# Substitutions in a minibinder against a bacterial acetyltransferase

The starting design is a 71-residue minibinder that meets its target, a bacterial acetyltransferase, through its first helix and two loops. All structures and binding effects here are computed, not measured.

Target: MADIKQGDHKFYTGEDENNPETVITYNDVSDDQIEINHTGVPSEMGGQGLGTALVEAVVNYARDNGKKVSATCPFAAKVIEKHPEFQDVYKG

Starting design: QLSREDLDIAWEAFIDMLAGDNPEGPSPEIAARLPPGALDAVRAAYRRFHHGVSRERFYRFVLEVHRRAAQ

The binder's first helix lies against a target helix: Trp11 and Ile15 touch Pro74, Leu18 touches Phe75, and Asp16 forms a salt bridge with Lys82. Binder Asp21 reaches a glycine-rich target loop, while His51 and Gly52 run along a target strand around Thr39.

## Tyrosine in place of Ala19, threonine in place of Asp21, glutamate in place of His51

Set against the starting design, this variant shows inferior predicted binding. No reliable complex emerges. Ala19 had nestled against target Lys78, Val79 and Lys82, Asp21 had hydrogen-bonded to Gly47, and His51 had touched Thr39, Val41 and Phe75. Disturbing any of these could be responsible.

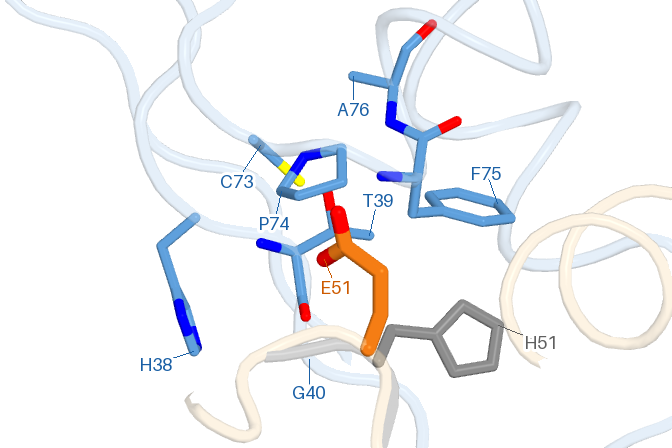
Glutamate in place of His51, overlaid on the earlier pose near target Thr39 and Phe75, with the old side chain gray, the new orange and the target blue. In every panel, a dashed line is a polar contact in that particular model; a bond that most other predictions lack is treated as absent in the text.

## Methionine in place of Leu18, glycine in place of Asp21

This design is predicted to bind less avidly than the starting one. Its placement is uncertain. Glycine removes the carboxylate beside target Gly47, and methionine brings a longer, more flexible chain to Phe75; their effects cannot be separated.

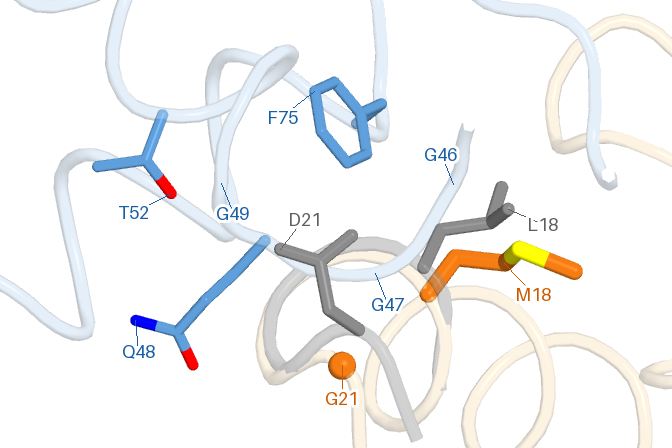
Methionine 18 and glycine 21 with target Phe75 and Gly47.

## Leucine in place of Ile15, phenylalanine in place of Ala19, arginine in place of Tyr46

In simulations, this variant is predicted to bind less favorably than the starting design. It finds no dependable position. Ile15 had rested on target Pro74 and Lys78, while Tyr46 only grazed Ser43 and Gly47. A ring may crowd alanine's site, though that substitution is not isolated.

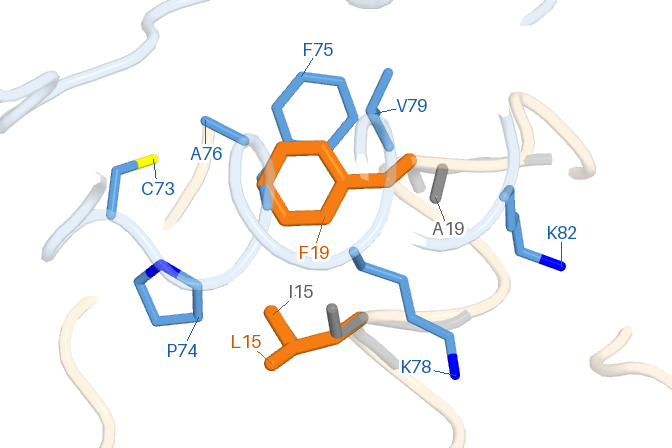
Leucine 15 and phenylalanine 19 overlaid on the earlier pose near target Pro74, Lys78 and Val79.

## Alanine in place of Asp16, asparagine in place of His51, serine in place of Gly52

The takeaway here: predicted binding deteriorates. The complex is unresolved. Alanine cannot form the salt bridge to target Lys82, and the other substitutions may disturb the loop's hydrogen bonds to the Thr39 and Val41 backbone.

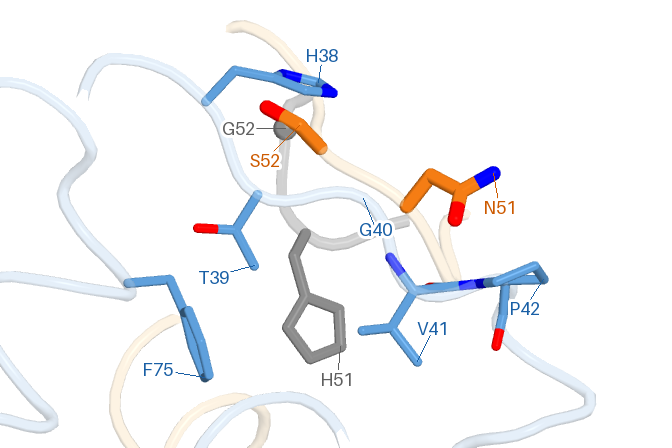
Asparagine 51 and serine 52 overlaid on the earlier pose near target Thr39 and Val41.

## Valine in place of Leu18

Compared with the starting design, this variant shows far superior predicted binding. Valine still touches target Phe75, and binder Trp11, Phe14 and Ile15 now join it. Trp11 leaves Pro74, and Asp21 loses its hydrogen bond to Gly47. The shorter side chain plausibly lets the helix settle around the aromatic ring. This becomes the best design so far.

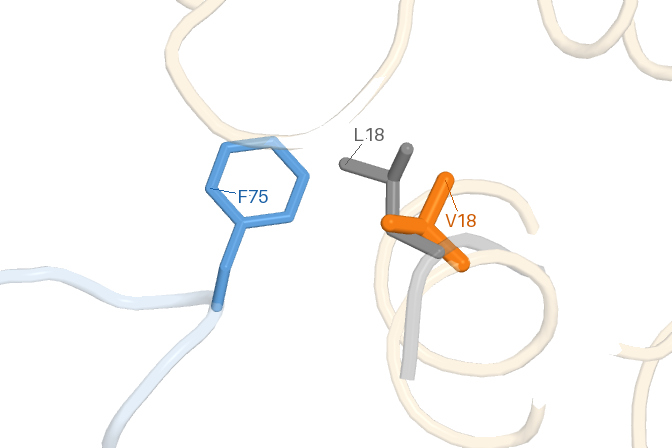
Valine in place of Leu18 beside target Phe75.

## Aspartate in place of Ala19

This variant is expected to bind far less avidly than the best design so far. No credible arrangement appears. Although target Lys78 and Lys82 are close, alanine also touches Val79, and this snug site probably accommodates a larger, charged group poorly.

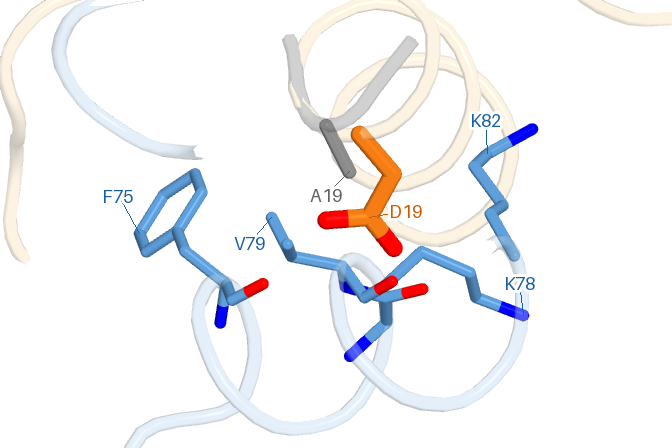
Aspartate 19 overlaid on the earlier pose near target Lys78, Val79 and Lys82.

## Leucine in place of Ile15, glutamine in place of Arg48

Simulations predict that this variant binds more favorably than the best design so far. Leucine keeps isoleucine's contacts with target Pro74, Phe75 and Lys78, and glutamine keeps arginine's backbone hydrogen bond to Ser43. These unchanged contacts do not explain the gain. Both substitutions are carried forward.

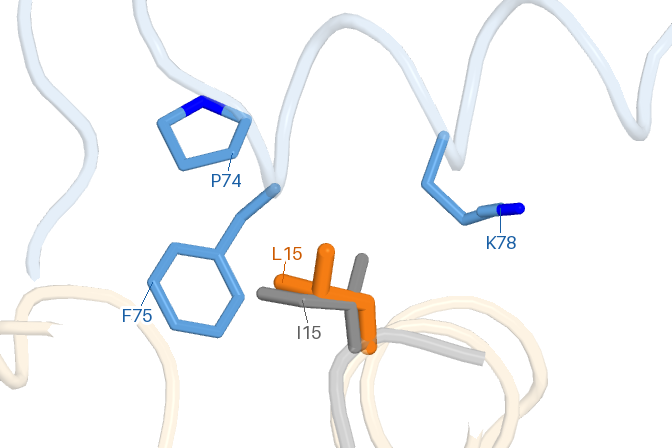
Leucine in place of Ile15 against target Pro74, Phe75 and Lys78.

## Isoleucine in place of Leu15, lysine in place of Arg47, asparagine in place of His50

The takeaway for this combination: predicted binding improves. The restored isoleucine touches the same target residues, and lysine, like arginine, only brushes Ser43. Asparagine keeps histidine's contact with Val41 but loses Gly46. No single cause is evident. All three substitutions are kept.

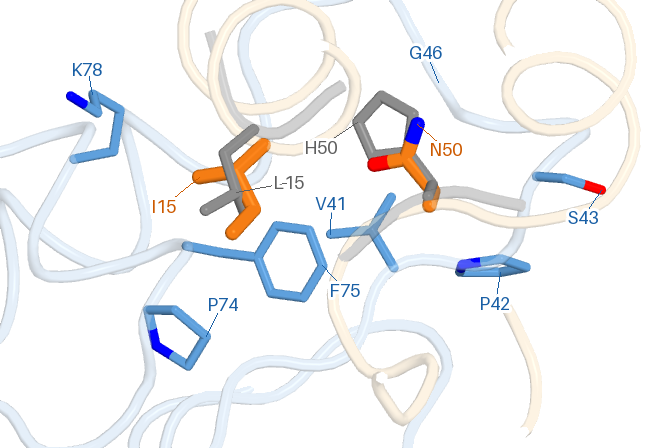
Isoleucine 15 and asparagine 50 with target Pro74, Phe75 and Val41.

## Tyrosine in place of Phe14, glutamate in place of Asp21, glycine in place of Asn50

Set against the best design so far, this variant shows far inferior predicted binding. Asp21 by now hydrogen-bonds to the backbone of target Gly47 and Gly49, and glutamate adds Gln48. Glycine, however, loosens the contact with Val41. Tyrosine still touches Phe75, but binder Trp11 leaves that ring, and His51 loses a hydrogen bond to Thr39 and its contact with Gly51. The added hydrogen bond apparently cannot offset these losses.

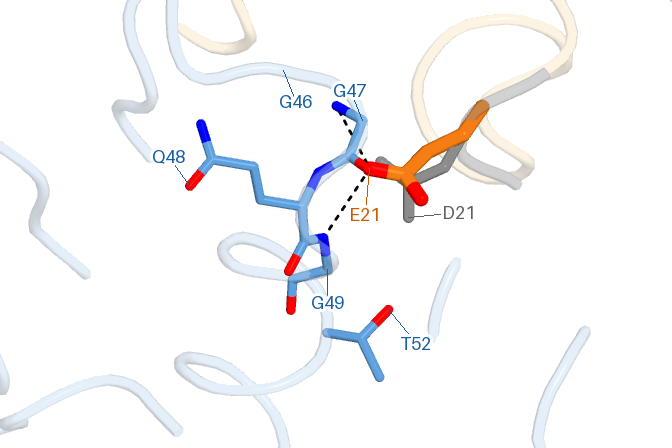
Glutamate in place of Asp21 beside target Gly47, Gln48 and Gly49.

## Tyrosine in place of Asp21, glutamate in place of Tyr46

This design is expected to bind much less avidly than the best so far. Its position is undetermined. Tyr46 had only skimmed target Gly46 and Gly47, so suspicion falls on position 21, where a ring cannot mimic a carboxylate accepting backbone hydrogen bonds.

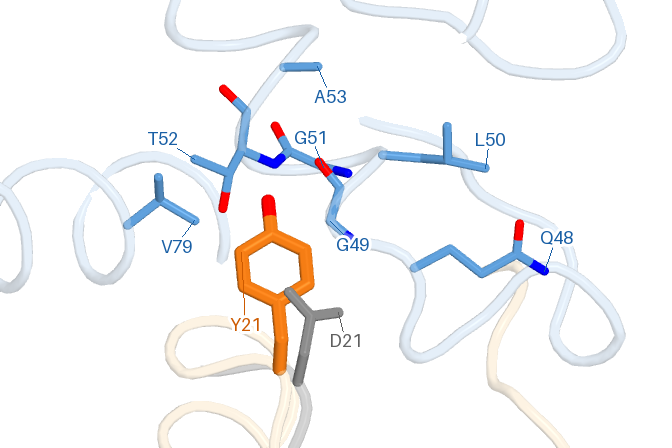
Tyrosine 21 overlaid on the earlier pose near target Gln48, Gly49 and Thr52.

## Tryptophan in place of Ile15, aspartate in place of both Lys47 and Phe49

In the modelled complex, this variant is predicted to bind far less favorably than the best design so far. It docks unconvincingly. Tryptophan may overfill the space beside target Pro74, Phe75 and Lys78. Lys47 and Phe49 hardly reached Ser43, but new negative charges there could unsettle the binder itself.

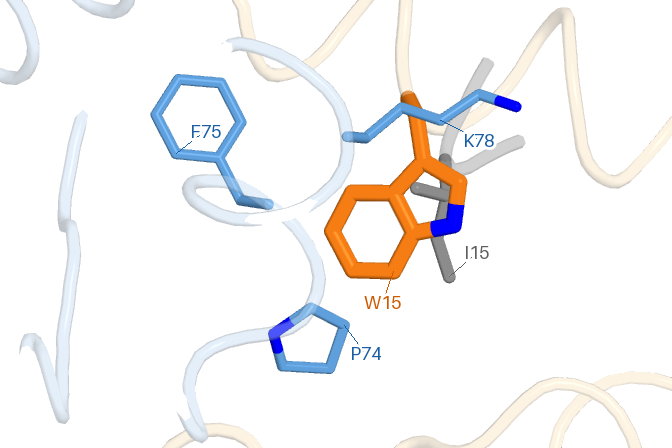
Tryptophan in place of Ile15 with target Pro74, Phe75 and Lys78.

## Leucine in place of Ala19, glutamate in place of Asp21, methionine in place of Phe49

The takeaway: predicted binding deteriorates sharply. No trustworthy complex forms. Glutamate 21 has already proved compatible with docking, and Phe49 is peripheral, so leucine crowding target Lys78, Val79 and Lys82 is a reasonable suspect.

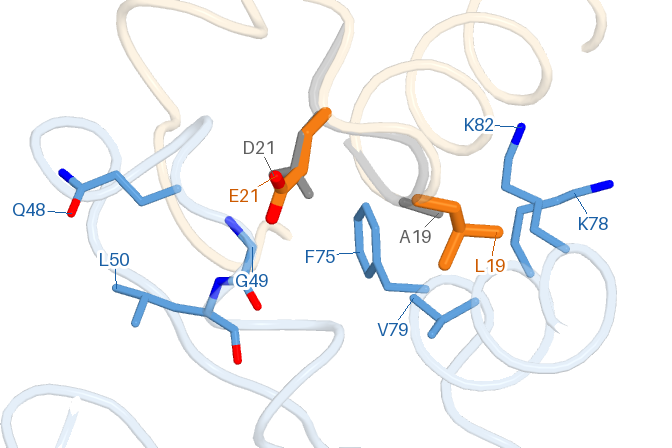
Leucine 19 and glutamate 21 overlaid on the earlier pose near target Val79, Lys82 and Gly49.

## Glutamate in place of Asp21, glycine in place of Asn50, methionine in place of His51

Compared with the best design so far, this variant's predicted binding is indistinguishable, and it is not adopted. Glutamate again adds target Gln48, and glycine again loosens from Val41. Methionine loses histidine's Thr39 hydrogen bond and Gly40 contact, but keeps the other packing and the backbone bond to Val41. Since the much poorer tyrosine 14 design shared glutamate and glycine, that tyrosine is implicated, unless methionine compensates here.

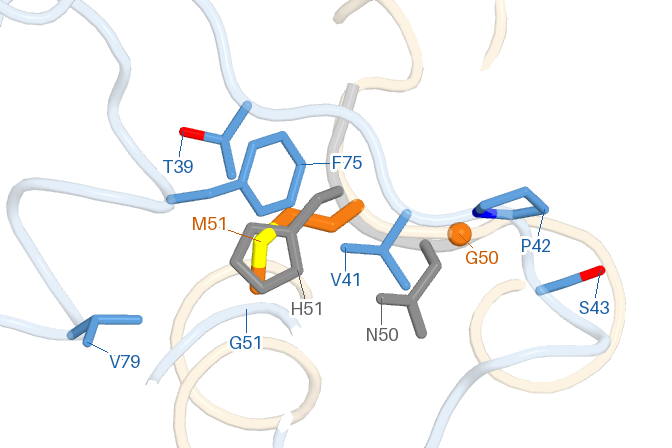
Methionine 51 and glycine 50 with target Thr39, Val41 and Phe75.

## Asparagine in place of Asp21, histidine in place of Asn50

This variant is expected to bind far less avidly than the best design so far. Its pose is doubtful. A neutral amide may hold the backbone of target Gly47 and Gly49 less well than a carboxylate, though histidine's return beside Val41 could also contribute.

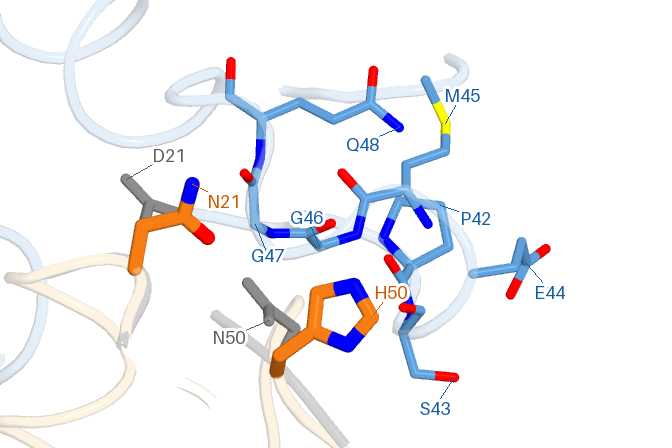
Asparagine 21 and histidine 50 overlaid on the earlier pose near target Pro42, Gly46 and Gly47.

## Threonine in place of Phe14, glutamate in place of His51

Simulations predict that this design binds far less favorably than the best so far. No clear interface emerges. Both original residues touched target Phe75, and a small polar group and a negative charge are probably poor partners for that ring.

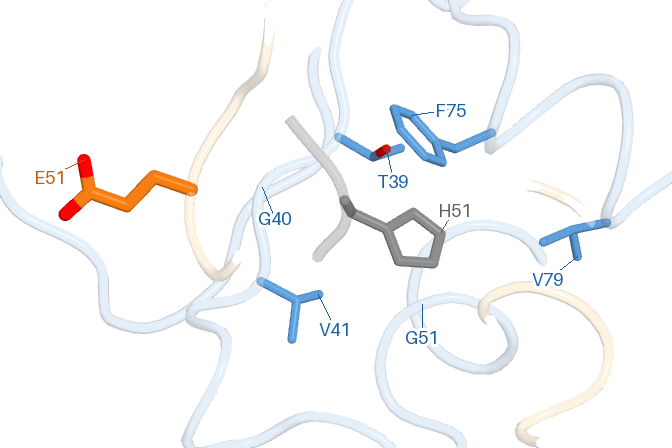
Glutamate 51 overlaid on the earlier pose near target Thr39, Val41 and Phe75.

## Threonine in place of Val53

The takeaway for this substitution: predicted binding deteriorates greatly. The binder cannot be reliably placed. Valine scarcely reached target Phe75, so direct contacts do not explain the result; a hydroxyl replacing a methyl might disturb the binder's own loop.

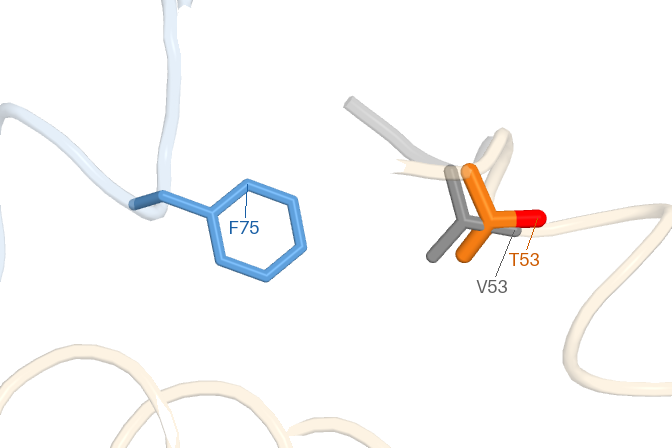
Threonine 53 overlaid on the earlier pose near target Phe75.

## The best design and what the target favors

The best design overall carries Val18, Lys47, Gln48 and Asn50. It has a confidently modelled interface and far better predicted binding than the starting design.

Final design: QLSREDLDIAWEAFIDMVAGDNPEGPSPEIAARLPPGALDAVRAAYKQFNHGVSRERFYRFVLEVHRRAAQ

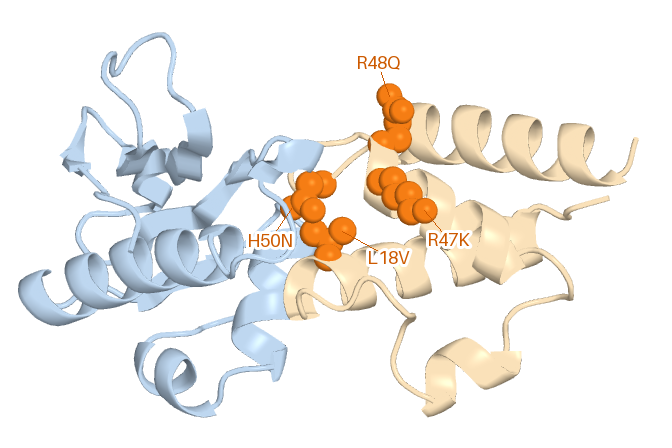
The final complex, with the target pale blue, the binder pale orange and side chains that differ from the start as orange spheres.

The predictions favor hydrophobic packing around target Phe75, supplied by binder Trp11, Phe14, Ile15 and Val18. Valine at 18 is the only gain traced to a single substitution, while position 15 accepts isoleucine or leucine. Position 19 appears to need alanine's small size, since every design with a larger residue there fares worse.

Around this core, the favored design pairs Asp16 with target Lys82 and offers a carboxylate at 21 to the Gly47 and Gly49 backbone. Binder positions 48, 51 and 52 make backbone hydrogen bonds to target Ser43, Val41 and Thr39, respectively. Position 51 also needs to pack, with histidine or perhaps methionine.

The predictions argue most directly against aspartate at 19 and threonine at 53. With less certainty, because these came in combinations, they also discourage hydroxyl-bearing residues at 14, tryptophan at 15, losing the carboxylate at 21, and glutamate at 51.